Antibody Fv design review: SnoaL-like protein from Panacagrimonas perspica

An arginine on a helix of the target, the SnoaL-like protein from Panacagrimonas perspica, marked the spot where the light chain of the starting antibody Fv settled. The heavy chain covered neighboring helices and loops, including a charged stretch near the target's N terminus. All complexes described here were modeled, and their binding outcomes were predicted rather than measured.

Target sequence: MSRNRETPLDKLLSAVQAGSVEGALAYLAPDARVRGSSEKQDTERPLAAFLRELIAGNPALVVRIRRSFRGGTRGVAQVTLDGLQSLPGSDAANVAGMWIDQAWVAVDRDGRIETLELHWCREQWARRREVHVHGPAAEAA

Starting design: VH: EVQLVQSGAEVKKPGSSVKVSCKASGYSLDKSVVHWVRQAPGQSLEWIGYIFPVHDKKDYNQKFKNRATLTVDNPTNTAYMELSSLRSEDTAFYYCVNQRGALLYWGQGTLVTVSS VL: DIQLTQSPSTLSASVGDRVTITCRASESISEDGVNYLTWFQQKPGKAPKLLMYAASKLMSGVPSRFSGSGSGTEFTLTISSLQPDDFATYYCQQSLEKPYSFGQGTKVEVK

Binder residues carry H: for the heavy chain or L: for the light chain, and target residues have no prefix. Numbering is sequential along each chain and follows no antibody scheme.

1. L:Y36E, in CDR-L1, had a large positive predicted effect relative to the starting design. The tyrosine had lain against the target arginine, R52, and hydrogen-bonded to it, whereas the glutamate formed a salt bridge. A charged partner probably suited the guanidinium group better than a neutral ring did. Elsewhere, the backbone of H:V54 gained a hydrogen bond to K11. This candidate became the running best.

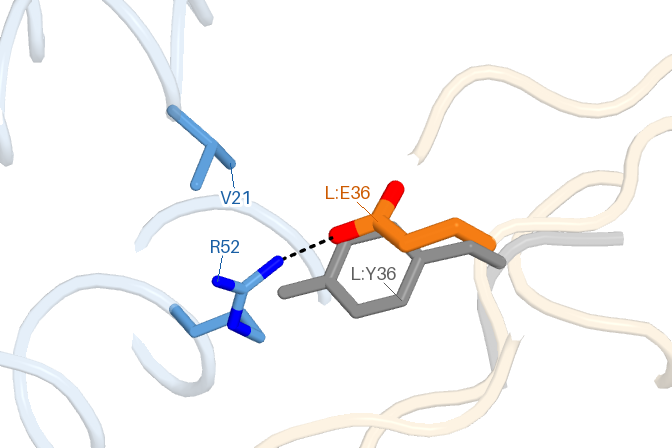
L:Y36E beside V21 and R52, with the old side chain in gray, the new one in orange and target residues in blue. These views use one predicted model apiece and draw its polar contacts as dashes; the text counts only contacts that most of the models share.

2. H:H55L, in CDR-H2, was predicted to be tolerated, with no clear gain over the running best. The histidine had hydrogen-bonded to S14 and the K11 backbone while resting against K11, G23 and Y27. Leucine kept only the packing with K11 and Y27. H:F52 picked up S20, while H:V54 lost its bond to K11 and H:L103 left A60. Nonpolar contact may have offset the missing hydrogen bonds, but the substitution was not kept.

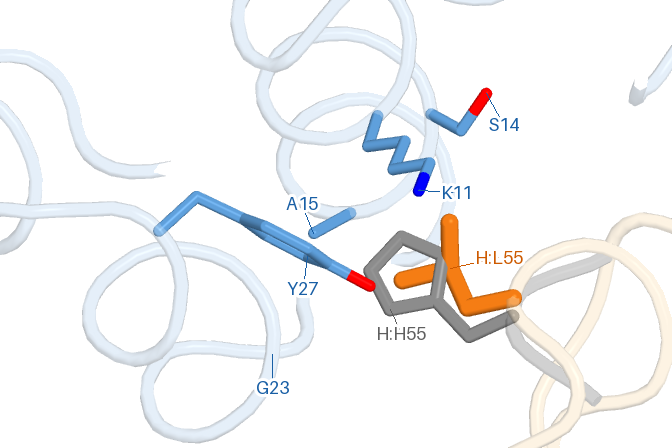
H:H55L among target residues K11, S14, A15, G23 and Y27.

3. With L:D32Y, in CDR-L1, computed binding went down. The aspartate had fitted against A49 and R52 and formed a salt bridge with the arginine. The modeled binder now docked differently, with the tyrosine against R70. Trading a small acid for a bulky neutral ring seemed to have removed an anchor of the original arrangement, and the running best stood.

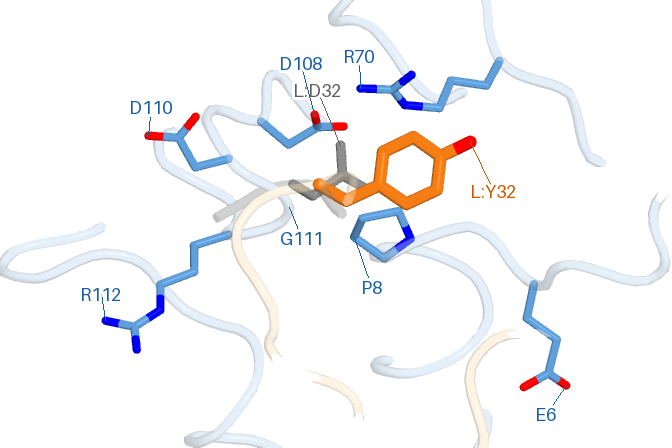
L:D32Y, with the old binder laid onto the new pose, near target residues including E6, R70 and R112.

4. Combining H:H55L with L:D32Y was predicted to be severely damaging. The pair removed both the histidine that bonded to K11 and S14 and the aspartate that paired with R52, and no reliable placement of the binder emerged. The drop exceeded that for L:D32Y alone, so the histidine may have mattered more once the light chain's hold was disturbed. Neither substitution was retained.

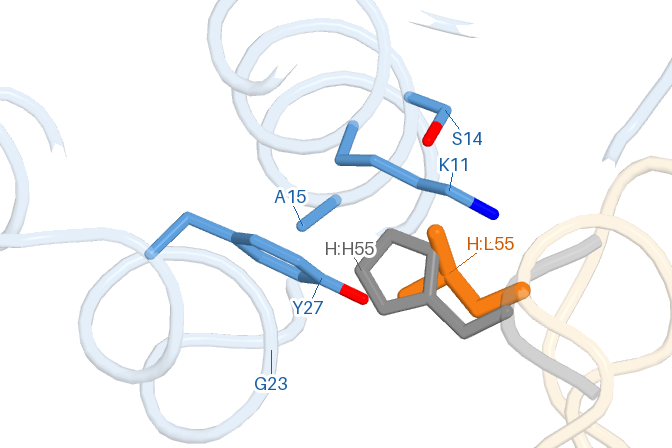
H:H55L, with the variant laid onto the earlier design's pose, near K11, S14, G23 and Y27.

5. L:S30K, in CDR-L1, left computed binding essentially unchanged. Neither serine nor lysine made a lasting contact with the target, which probably explained why the added length and charge counted for little. The running best kept its serine.

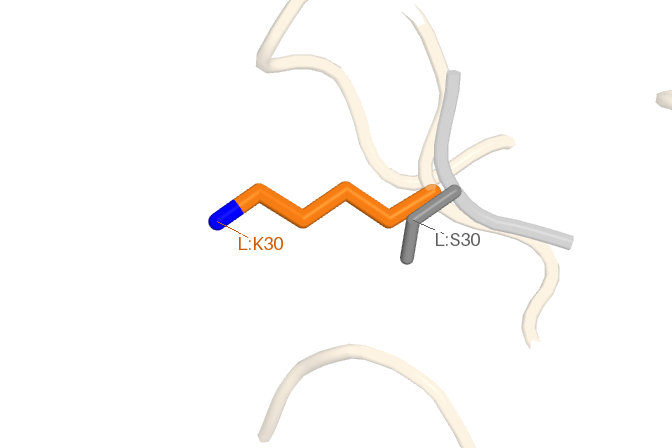
L:S30K, with no target residue near enough to be drawn.

6. The predicted effect of H:R100H, in CDR-H3, was neutral. Arginine had only grazed Q17, A18, P59 and V62, and histidine just brushed A18 and P59. Both side chains appeared marginal to the interface, and the substitution was not carried forward.

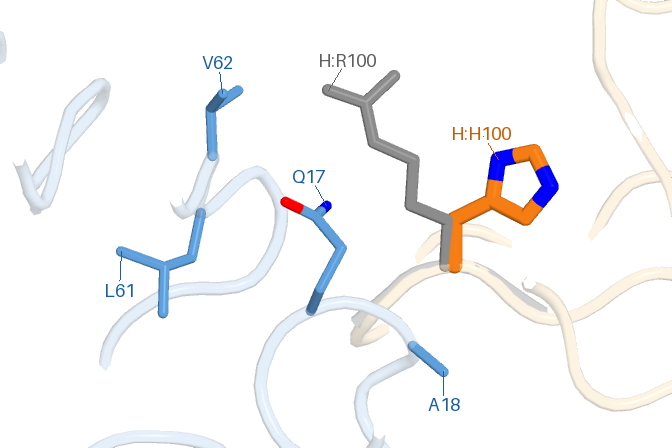
H:R100H with target residues Q17, A18, L61 and V62.

7. H:V54E in CDR-H2, H:A102Q in CDR-H3 and L:E31K in CDR-L1 were together predicted to be tolerated, without improving on the running best. The backbone hydrogen bond at H:54 moved from K11 to R3, and the new glutamate lay against R3 but close to the like charge of E6. H:Q102 preserved alanine's backbone bond and packing with P59. L:K31 still touched R52 but lost the salt bridge. That bridge may have been dispensable, although opposing effects could have canceled out. None of the three was kept.

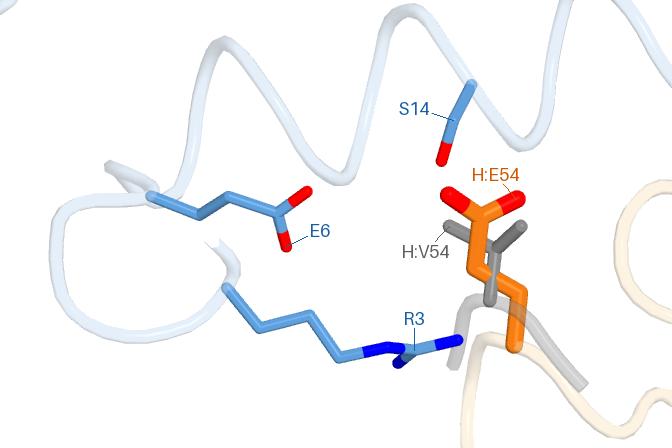
H:V54E near target residues R3, E6 and S14.

8. H:Y50T, in CDR-H2, was predicted to destabilize the complex greatly. Tyrosine had both leaned on E22 and hydrogen-bonded to it, and with threonine the model settled on no dependable arrangement. Threonine also carries a hydroxyl, but it presumably lacked the reach and surface of the aromatic side chain. The tyrosine stayed.

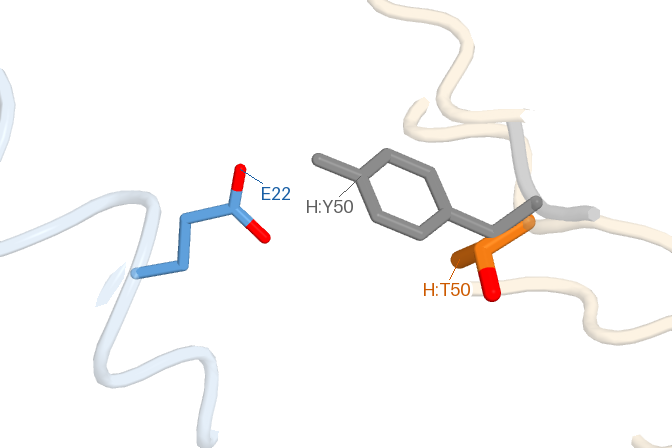
H:Y50T beside E22, with the variant laid onto the earlier design's pose.

9. With H:G101V in CDR-H3 and L:E31K in CDR-L1, computed binding went up. Valine kept glycine's main-chain hydrogen bond with A18 and added packing against G19, I55 and P59. The lysine again stayed against R52 without a salt bridge. Covering a largely nonpolar patch was the likelier source of the gain, though neither substitution was tested alone. Both entered the running best.

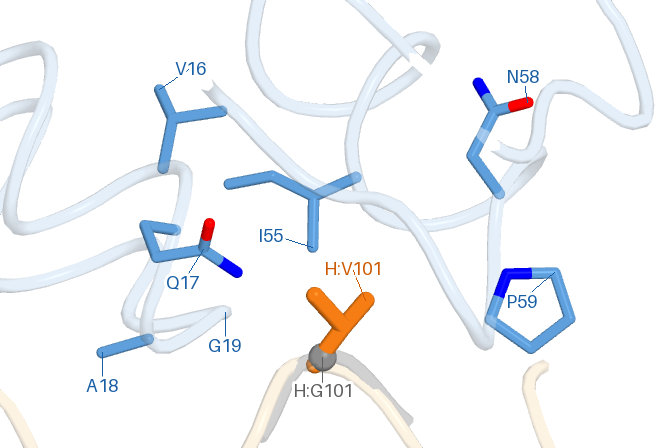
H:G101V among target residues including A18, G19, I55 and P59.

10. L:D32Y, applied to this new running best, had a strongly negative predicted effect. The aspartate had still been paired with R52 and tucked against A49, and without it the binder could not be placed with confidence. The added CDR-H3 packing evidently did not compensate, and the candidate was dropped.

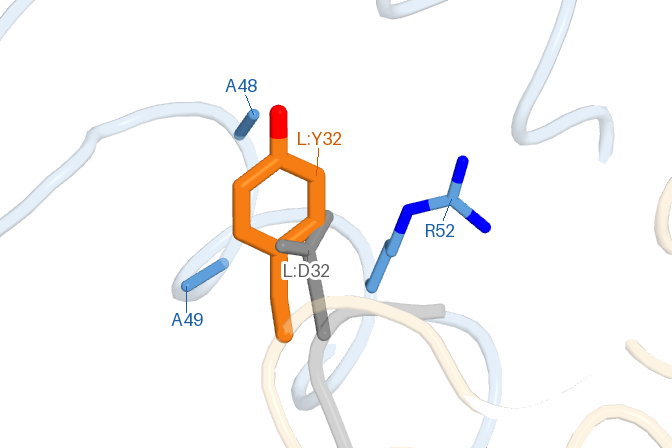
L:D32Y with target residues A48, A49 and R52.

11. H:A102Q, L:D32Y and the CDR-L3 substitution L:L96Y were jointly predicted to be highly damaging. L:Y32 merely skimmed R52, L:Y96 lost leucine's faint contact with it, and L:K31 no longer rested on it. H:Q102 held P59 as before and H:V101 gained contacts with Q17 and L61, but the hydrogen bonds from H:V54 to K11 and from H:H55 to S14 disappeared. The loosening around R52 fitted the earlier L:D32Y results, although the other substitutions may have contributed. The running best was unchanged.

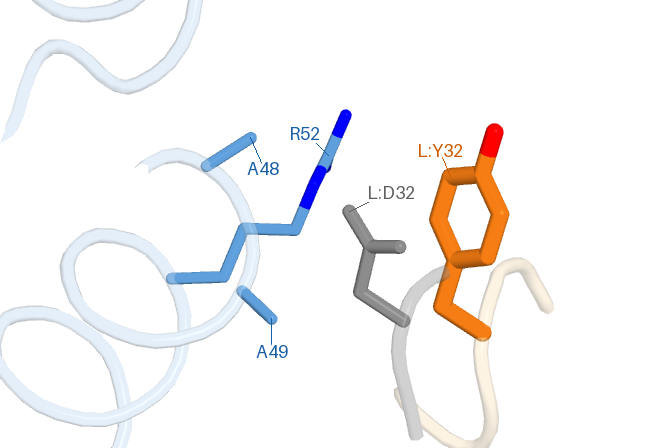
L:D32Y in candidate 11, near A48, A49 and R52.

12. Pairing H:V54E with L:D32Y sent computed binding sharply down. The valine had touched R3 and bonded to K11 through its backbone, while the aspartate had engaged A49 and R52. No trustworthy complex was available to show new contacts. Because L:D32Y alone had caused a similarly large drop, the result said little about H:V54E. Both were set aside.

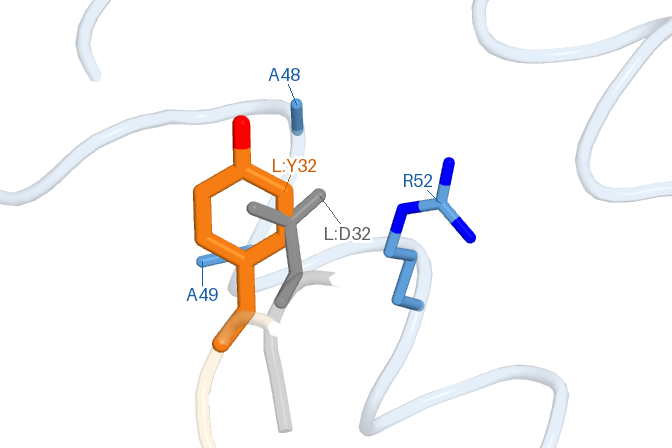
L:D32Y in candidate 12, alongside A48, A49 and R52.

13. H:K57M, in CDR-H2, together with H:A102Q was predicted to destabilize the complex. Methionine settled against E22 and G23, where lysine had scarcely reached E22, and glutamine kept the P59 contacts. H:H55 gained a hydrogen bond to Y27 and H:V101 reached L61, but H:V54 and H:H55 lost their bonds to K11, and the histidine left G23. This CDR-H2 rearrangement, or the loss of positive charge near E22, may have outweighed the new packing. Neither substitution was isolated, and neither was adopted.

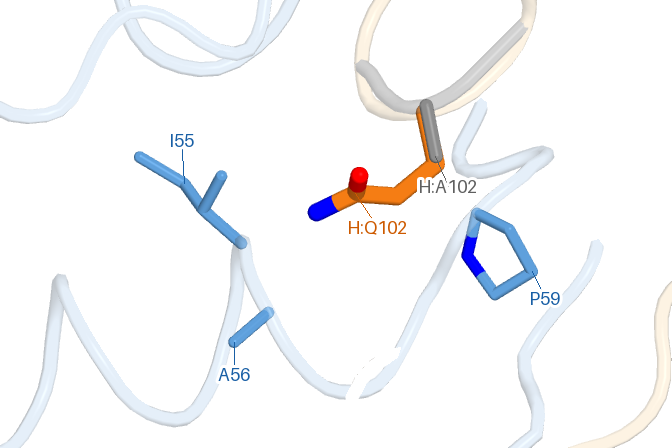
H:A102Q beside target residues I55, A56 and P59.

14. H:V54D, the reversion L:K31E and the framework substitution L:Y53W were together predicted to be advantageous. The aspartate gave up valine's contact with R3 but kept the backbone bond to K11, adding a salt bridge to K11 and a hydrogen bond to S14. It sat near the like charge of E6, which now paired with H:K31. Tryptophan retained tyrosine's packing against A56 and P59 and added hydrogen bonding to the backbone of I55 and A56, while L:A54 also met A56. L:E31 touched R52 without recovering its salt bridge. The new polar contacts on either chain could have explained the gain, so no single substitution earned the credit. All three passed into the running best.

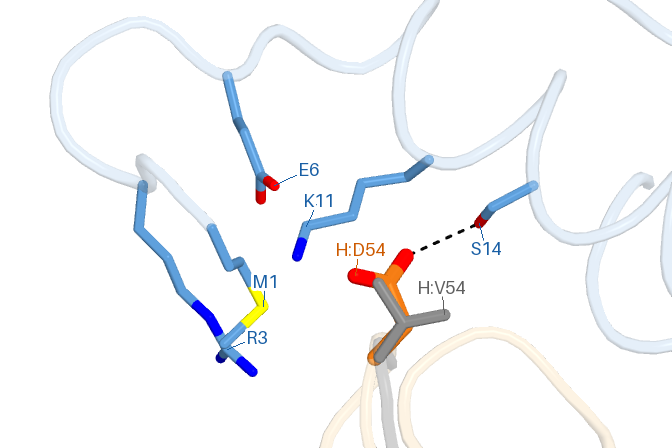
H:V54D with target residues M1, R3, E6, K11 and S14.

15. The reversion L:E36Y had a large negative predicted effect. Tyrosine regained its hydrogen bond and packing with R52 at the cost of the salt bridge. In the heavy chain, H:D54 lost its salt bridge to K11, and H:V101 lost its bond with A18 and its contact with G19. This mirrored candidate 1 and suggested that the glutamate helped to seat the whole Fv, so L:E36 remained.

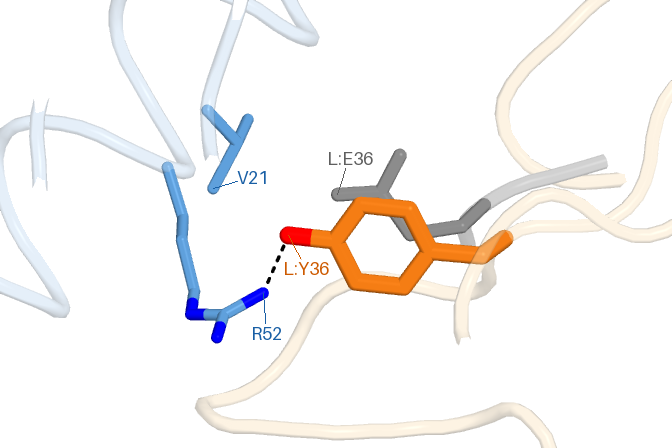
L:E36Y beside target residues V21 and R52.

The best design overall was candidate 14, which differed from the start by H:V54D, H:G101V, L:Y36E and L:Y53W, with L:31 back at its original glutamate. Its computed binding was far above that of the starting design, and its interface was modeled with confidence.

Final design: VH: EVQLVQSGAEVKKPGSSVKVSCKASGYSLDKSVVHWVRQAPGQSLEWIGYIFPDHDKKDYNQKFKNRATLTVDNPTNTAYMELSSLRSEDTAFYYCVNQRVALLYWGQGTLVTVSS VL: DIQLTQSPSTLSASVGDRVTITCRASESISEDGVNELTWFQQKPGKAPKLLMWAASKLMSGVPSRFSGSGSGTEFTLTISSLQPDDFATYYCQQSLEKPYSFGQGTKVEVK

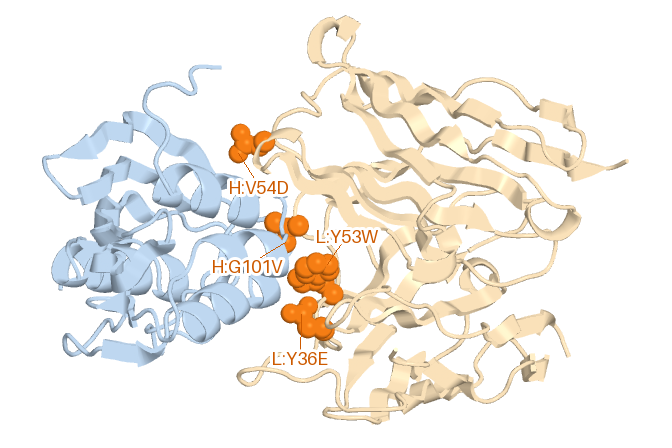
The whole final complex, with the target in pale blue, the binder in pale orange and the side chains that differ from the start as orange spheres.

Above all, the predictions favored acidic partners for R52, namely glutamate at L:36 and aspartate at L:32, along with a tyrosine at H:50 to reach E22, which L:K98 and L:Y100 also engaged. Each of those three positions was tested by a single substitution. On the weaker evidence of combined substitutions, they favored a compact hydrophobic side chain at H:101 against G19 and P59, a short acid at H:54 beside K11 and S14, and tryptophan at L:53 over A56 and P59. There appeared to be more freedom at L:30, L:31 and H:100, and leucine was tolerated at H:55 while the R52 contacts were intact. The predictions argued against tyrosine at L:32 or L:36, against shortening H:50 to threonine and, less firmly, against extra packing at H:57 that came with the loss of the CDR-H2 hydrogen bonds to K11.